# Fitting a nanobody to a helical surface of a putative pterin-4-alpha-carbinolamine dehydratase

This site mixes small, nonpolar alanines with charges of both signs, mostly on helices. A binder must cover the nonpolar surface without stranding polar groups that would otherwise contact water. The target is a putative pterin-4-alpha-carbinolamine dehydratase from Phycisphaerae, possibly one domain of it. All structures and outcomes here are computed predictions, with no assay behind them.

Target: MANKLSSDEINTKMSRIPHWSRSGDLIERTFVFPDFIASMRFVNQISIEAERTQHHPDILVKYNKVTLGYSTHDAGGLTFKDFDGAIAADAACGI

Starting nanobody: QVQLQESGGGLVQAGGSLRLSCAASGITYDNYFMAWYRQTPGKQRERIAIIFSDGNTNYVDSVKGRFTISRDDAKNTMYLQMNSLIPEDTAVYYCNLYLFGTEGSEEFWGRGTQVTVSS

Co-folded model of the target and the binder:
């Protein structure tokens, strides 16, 4: 079970993922794609990575926009798994 | 421990091709991605191509259609096929691996290989 990160640890990890925003115990990013098929290809890759790490984001698809939200409810705050999810998502989108 | 070693860099004329290799050793499980980065003097290292362990790939726009990342799982070797090279492709190319662990993740880097594209 992953432990809740300290504020200093979160600040350090946020610097690695500059396109993500934090709201309390949630980190979130909206990705924009050329069309719906590209959005769904991205979602498929995210699902594969989430199953491998056993840590799943909230996924919201609005046509060519995909919003991912990572949180760790059972830790009572953000964990390293939330940041690994964000890193994998950034890798999956290409930039 | 994971080790990465690049090869295949060198001098090539514009319009030419090169293939970079990255031999990986010490990988103990399959939850990772590998990437190629490049860096020119005075600029930050740029990720240009990514391959996940399931074979899915992504590229930055500046190399799409010209560069192809691939992986030979039997050899634990990643490749970057670089075609239609232009002088702007001149850089040090780095191999990168991001390994997702249950207690924390690790990132590994090669030492880099120089690619020089002359006009």
């Amino acid at each position: 079970m992953a432990n809740k990160l300290s504020s200093d640890e979160i600040n350090t990890k946020m610097s690695r993922i500059p396109h993500w925003s934090r709201s309390g115990d949630l980190i979130e990013r909206t990705f924009v794609f050329p069309d719906f098929i590209a959005s769904m290809r991205f979602v498929n890759q995210i699902s594969i990575e989430a199953e491998r790490t056993q840590h799943h984001p909230d996924i919201l698809v609005k046509y060519n926009k995909v919003t991912l939200g990572y949180s760790t409810h059972d830790a009572g705050g953000l964990t390293f798994k939330d940041f690994d999810g964000a890193i994998a998502a950034d890798a999956a989108c290409g930039i | 421990q994971v080790q990465l070693q690049e090869s295949g860099g060198g001098l090539v004329q514009a319009g030419g091709s090169l293939r970079l290799s990255c031999a990986a050793s010490g990988i103990t499980y399959d939850n990772y991605f590998m990437a190629w980065y490049r860096q020119t003097p005075g600029k930050q290292r740029e990720r240009i191509a990514i391959i996940f362990s399931d074979g899915n790939t992504n590229y930055v726009d500046s190399v799409k259609g010209r560069f192809t990342i691939s992986r030979d799982d039997a050899k634990n070797t990643m490749y970057l096929q670089m075609n239609s090279l232009i002088p702007e492709d001149t850089a040090v190319y780095y191999c990168n691996l991001y390994l997702f662990g249950t207690e924390g993740s690790e990132e590994f880097w090669g030492r880099g290989t120089q690619v020089t594209v002359s006009s």

Numbering is sequential along each chain rather than following an antibody scheme. Initially, binder F33, I50 and F52 surround target A91, while binder Y98 and S105 hydrogen-bond to target D84. Each variant mutates the incumbent, the best design so far, and is compared with it.

## 1. Positions 54 and 57

Mutating D to G at position 54 and T to I at position 57, both in CDR2, is predicted to stabilize the complex. Binder D54 rests against target R52 but lies near the like charge of target E49. Glycine gives up the contact and may relieve repulsion. Neither residue at 57 contacts the target steadily, while binder R47 gains target I95. The credit cannot be divided, and both mutations enter the incumbent.

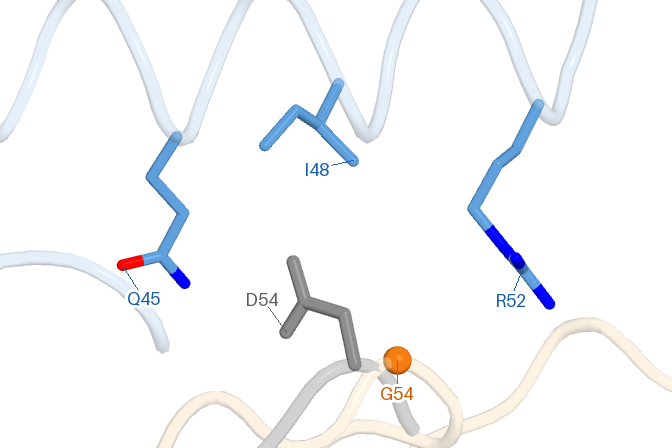
D to G at position 54 beside target Q45, I48 and R52, with the old side chain gray, the new orange and the target blue. In every panel, a dashed line is a polar contact in that particular model; the text goes by what most predictions agree on, which may be fewer bonds.

## 2. Position 103

E to M at position 103 in CDR3 is predicted to destabilize the complex severely. Binder E103 only grazes target F80, and with methionine the model finds no reliable binding arrangement. So faint a contact does not explain the loss.

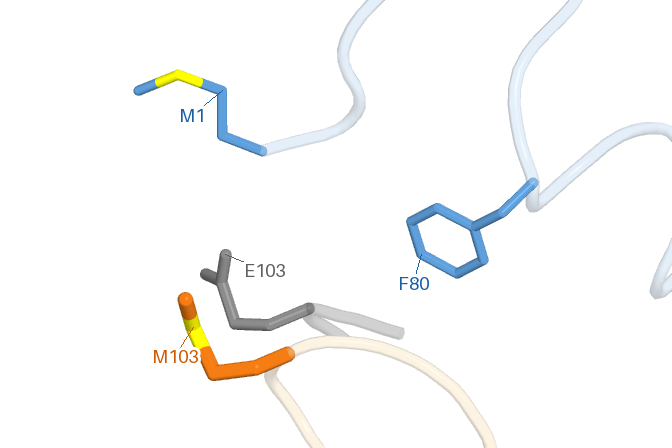
E to M at position 103, overlaid on the earlier pose, with target M1 and F80.

## 3. Positions 52 and 59

Pairing F to Y at position 52 with Y to F at position 59 brings a large predicted destabilization. Binder F52 lies against target E49, A91 and A92, whereas binder Y59 just brushes target G94 and I95. No dependable pose remains, and this pair alone cannot show which CDR2 change is responsible.

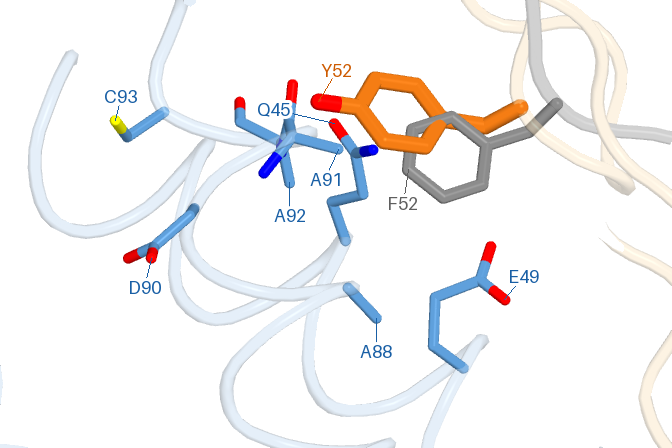
F to Y at position 52, overlaid on the earlier pose, with target Q45, E49, A88 and D90 through C93.

## 4. Positions 31 and 105

With N to Q at position 31 and S to Q at position 105, the complex is predicted to be less stable. In CDR1, N31 packs against and hydrogen-bonds to target R52, while Q31 makes only a bond to its backbone. In CDR3, Q105 loses serine's bond to target D84. Binder aromatics gain contacts elsewhere, but either longer side chain may fit its partner poorly.

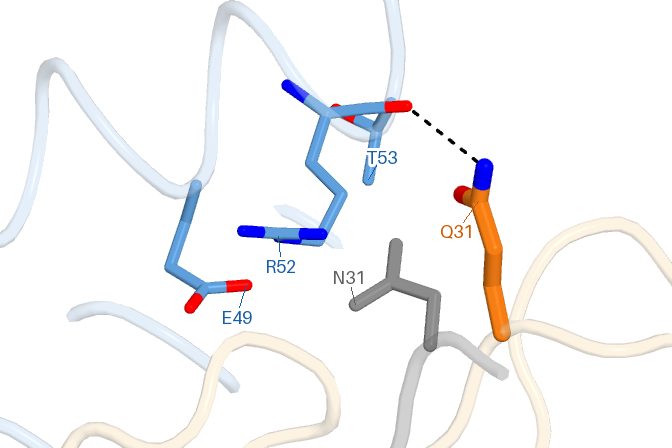
N to Q at position 31 with target E49, R52 and T53.

## 5. Position 52

On its own, F to Y at position 52 is predicted to destabilize the complex sharply. The model can no longer place the binder with confidence, so this mutation could suffice to explain variant 3. The added hydroxyl probably lacks room or a partner where the ring meets target A91 and A92.

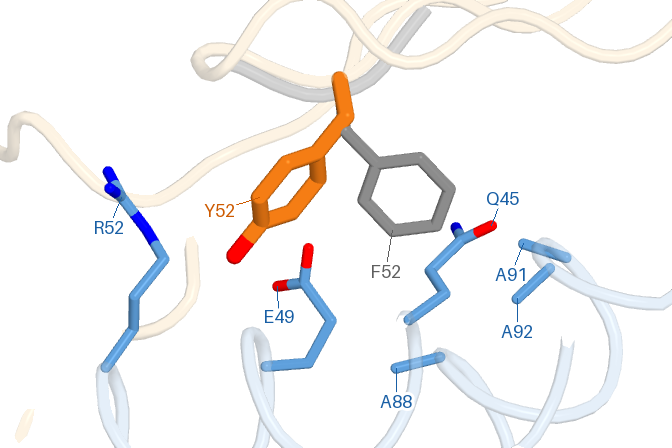
F to Y at position 52, overlaid on the earlier pose, with target Q45, E49, R52, A88, A91 and A92.

## 6. Positions 59 and 100

Y to N at position 59 plus F to Y at position 100 lowers predicted stability. Binder N59 has no steady contact. In CDR3, F100 covers target D84 and A88, whereas Y100 trades A88 for T53 and hydrogen-bonds to E49. Binder N31 and R47 also lose packing, so a new hydrogen bond need not mean a net gain.

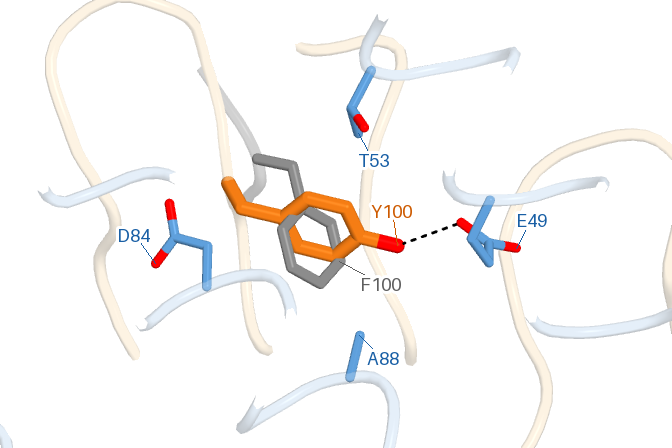
F to Y at position 100 with target E49, T53, D84 and A88.

## 7. Position 100

F to Y at position 100 alone is also predicted to destabilize the complex. The ring again leaves target A88 for T53 while keeping D84, this time without bonding to E49. Covering A88 with a nonpolar ring appears to matter.

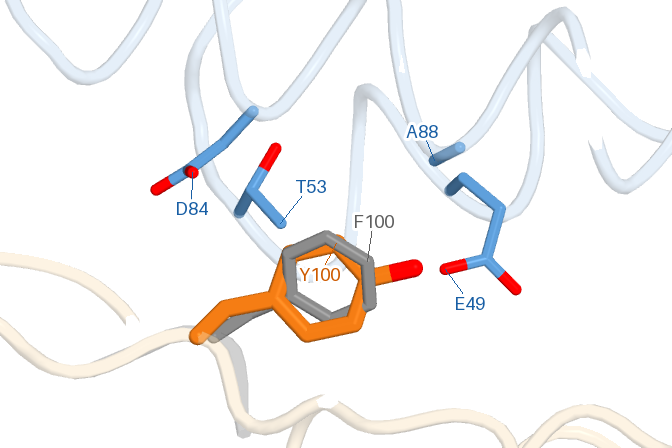
The single mutation F to Y at position 100 with target E49, T53, D84 and A88.

## 8. Position 105

For S to T at position 105, the predicted destabilization is large. Serine hydrogen-bonds to target D84. Threonine keeps a hydroxyl, yet yields no trustworthy pose. Its extra methyl may crowd the site or alter the loop's shape.

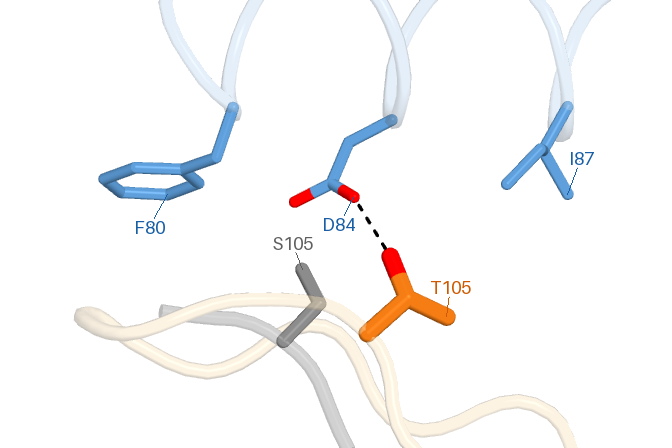
S to T at position 105 with target F80, D84 and I87.

## 9. Positions 59 and 100

Y to W at position 59 with F to V at position 100 is predicted to destabilize the complex greatly. The binder's placement becomes uncertain. Valine may be too short to span target D84 and A88 as phenylalanine does, although the bulkier residue at peripheral position 59 could contribute.

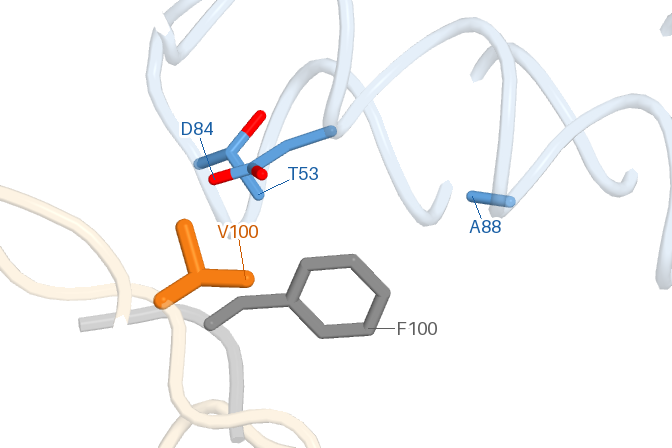
F to V at position 100 with target T53, D84 and A88.

## 10. Positions 33 and 98

After F to W at position 33 and Y to H at position 98, predicted stability falls steeply. Binder F33 in CDR1 covers target I87 and A91, and binder Y98 in CDR3 touches target I87 and bonds to D84. No convincing pose survives. Tryptophan may be too large, or histidine too short.

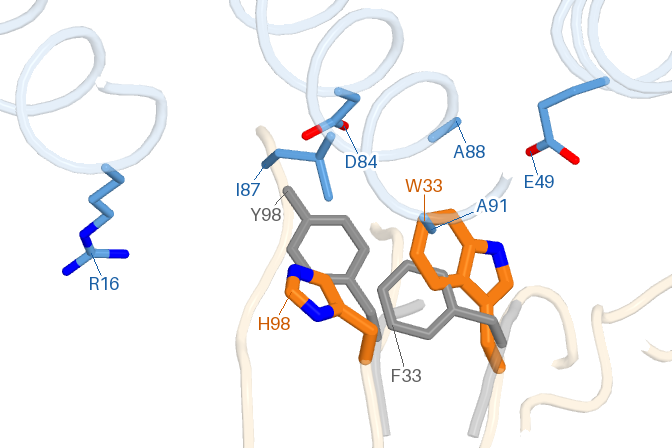
F to W at position 33 and Y to H at position 98 with target R16, E49, D84, I87, A88 and A91.

## 11. Positions 98 and 101

Y to D at position 98 and G to A at position 101 together cause a large predicted destabilization. The model settles on no clear arrangement. Aspartate could bring a like charge toward target D84 and offers I87 little nonpolar surface. Binder G101 scarcely meets target F80, but replacing it could restrict the loop's backbone.

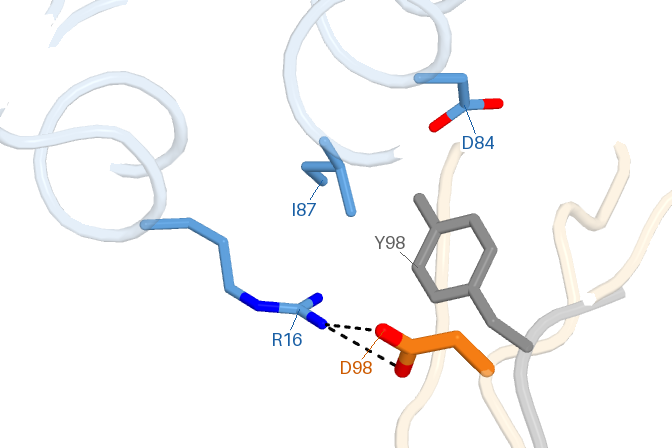
Y to D at position 98 with target R16, D84 and I87.

## 12. Positions 98 and 100

Y to H at position 98 with F to I at position 100 is predicted to destabilize the complex heavily. The original rings cover target D84, I87 and A88, and their replacements give no reliable pose. Both are shorter, suggesting that reach matters, but neither is tested alone.

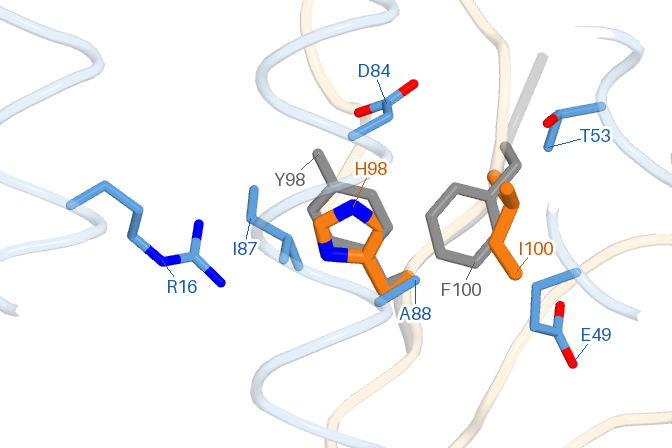
F to I at position 100 and Y to H at position 98, overlaid on the earlier pose, with target R16, E49, T53, D84, I87 and A88.

## 13. Position 102

T to S at position 102 leaves predicted stability essentially unchanged. Threonine grazes target F80 and K81, and serine only F80. The methyl seems dispensable, and the incumbent stays.

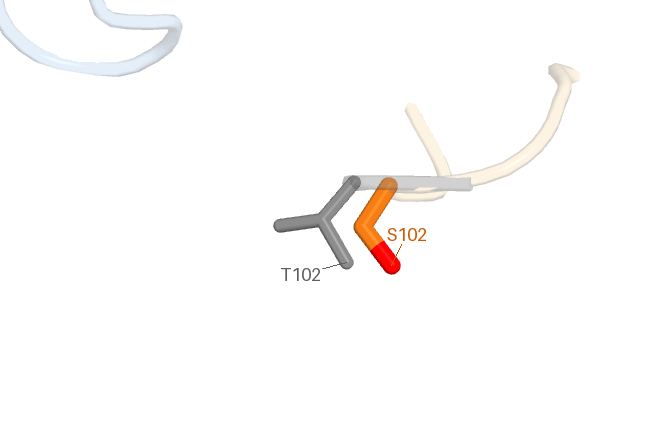
T to S at position 102, with no target residue close enough to draw.

## 14. Position 58

N to F at position 58 in CDR2 is predicted to destabilize the complex. Asparagine hydrogen-bonds to the backbone of target A92 and touches G94. Phenylalanine packs against target Q45 and A92 instead, which apparently does not repay the lost bond.

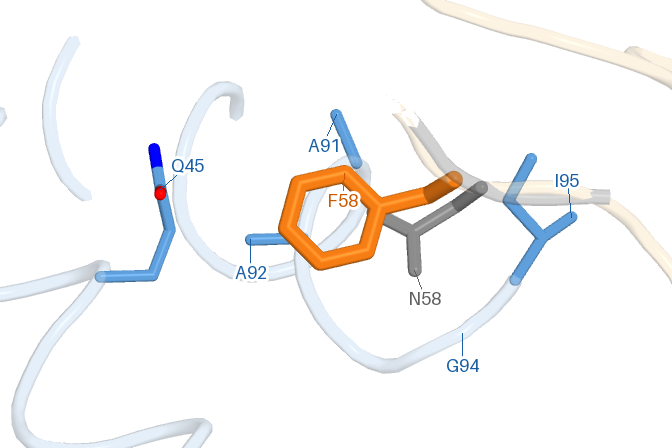
N to F at position 58 with target Q45, A91, A92, G94 and I95.

## 15. Position 56

N to F at position 56 in CDR2 is predicted to stabilize the complex. Asparagine touches and hydrogen-bonds to target Q45, whereas the ring spreads across R41, Q45 and A92. The backbone of binder I57 now bonds to target R41, and binder F52 reaches target A88, though binder R47 leaves target I95. Broader packing plausibly outweighs the losses. F56 joins the incumbent.

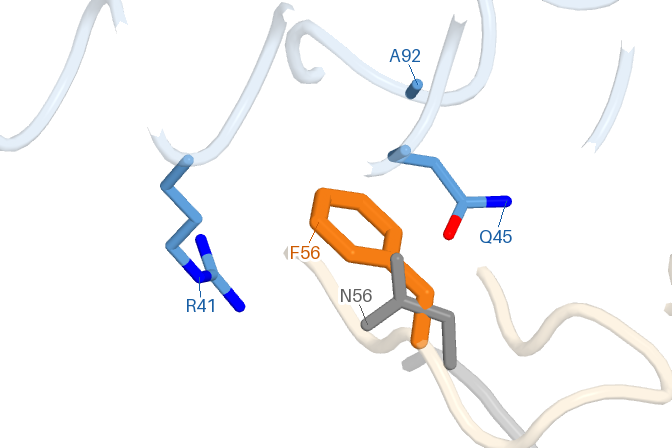
N to F at position 56 with target R41, Q45 and A92.

## 16. Positions 54 and 98

G to D at position 54 with Y to R at position 98 raises predicted stability. The restored aspartate hydrogen-bonds to target Q45 despite lying near E49 again, so removing that charge is evidently not essential. Binder R98 keeps contact with target I87, probably through its long aliphatic stem, but lacks tyrosine's bond to D84.

Elsewhere, binder D30 gains a salt bridge to target R52 and the backbone of binder S105 bonds to target D84, while binder E107 loses its bridge to target R16. Both mutations carry forward, with their separate effects unknown.

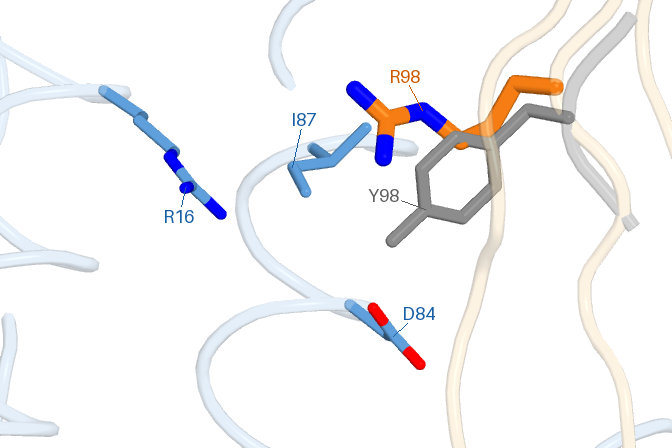
Y to R at position 98 with target R16, D84 and I87.

## 17. Positions 53 and 59

S to G at position 53 with Y to W at position 59 is predicted to destabilize the complex markedly. Glycine removes serine's hydrogen bond to target R52, and binder D30 loses both its backbone bond and its salt bridge to that arginine. Binder W59, like tyrosine, only skims target G94. The broken network is the likelier cause, though it is not isolated.

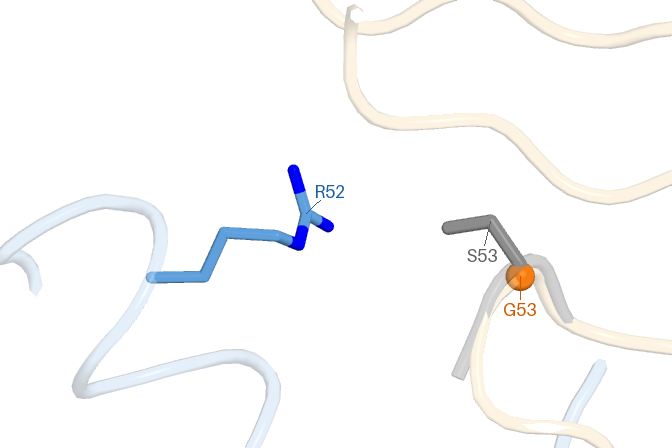
S to G at position 53 with target R52.

## What this target asks of a binder

Variant 16 is the best design, predicted to form a far more stable complex than the start, with a confidently modelled interface. Its net mutations are N to F at position 56, T to I at position 57 and Y to R at position 98.

Final nanobody: QVQLQESGGGLVQAGGSLRLSCAASGITYDNYFMAWYRQTPGKQRERIAIIFSDGFINYVDSVKGRFTISRDDAKNTMYLQMNSLIPEDTAVYYCNLRLFGTEGSEEFWGRGTQVTVSS

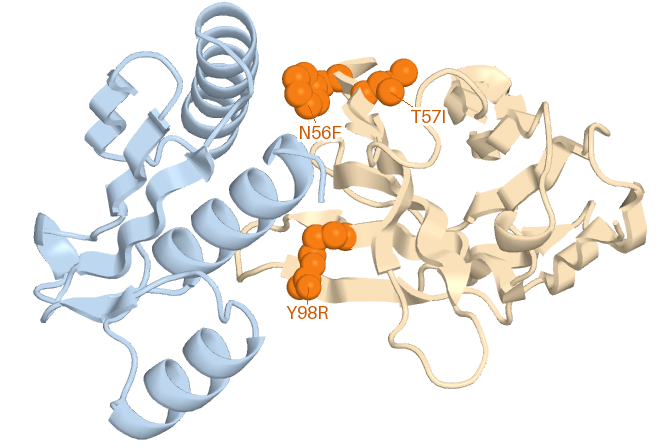
The final complex, with the target pale blue, the binder pale orange and side chains that differ from the start as orange spheres.

The predictions favor nonpolar cover for target I87, A88, A91 and A92, supplied by binder F33, I50, F52 and F100. They also favor phenylalanine at binder position 56, across target R41 and Q45, and a long side chain at position 98, against target I87.

Around this core they favor short polar binder residues: D30, N31 and S53 at target R52, N58 at the backbone of target A92, and S105 at target D84.

Single mutations argue against tyrosine at binder positions 52 and 100, phenylalanine at 58, threonine at 105 and, for unclear reasons, methionine at 103. Shorter side chains at 98 or 100 and glycine at 53 also look unfavorable, though that evidence comes only from paired mutations.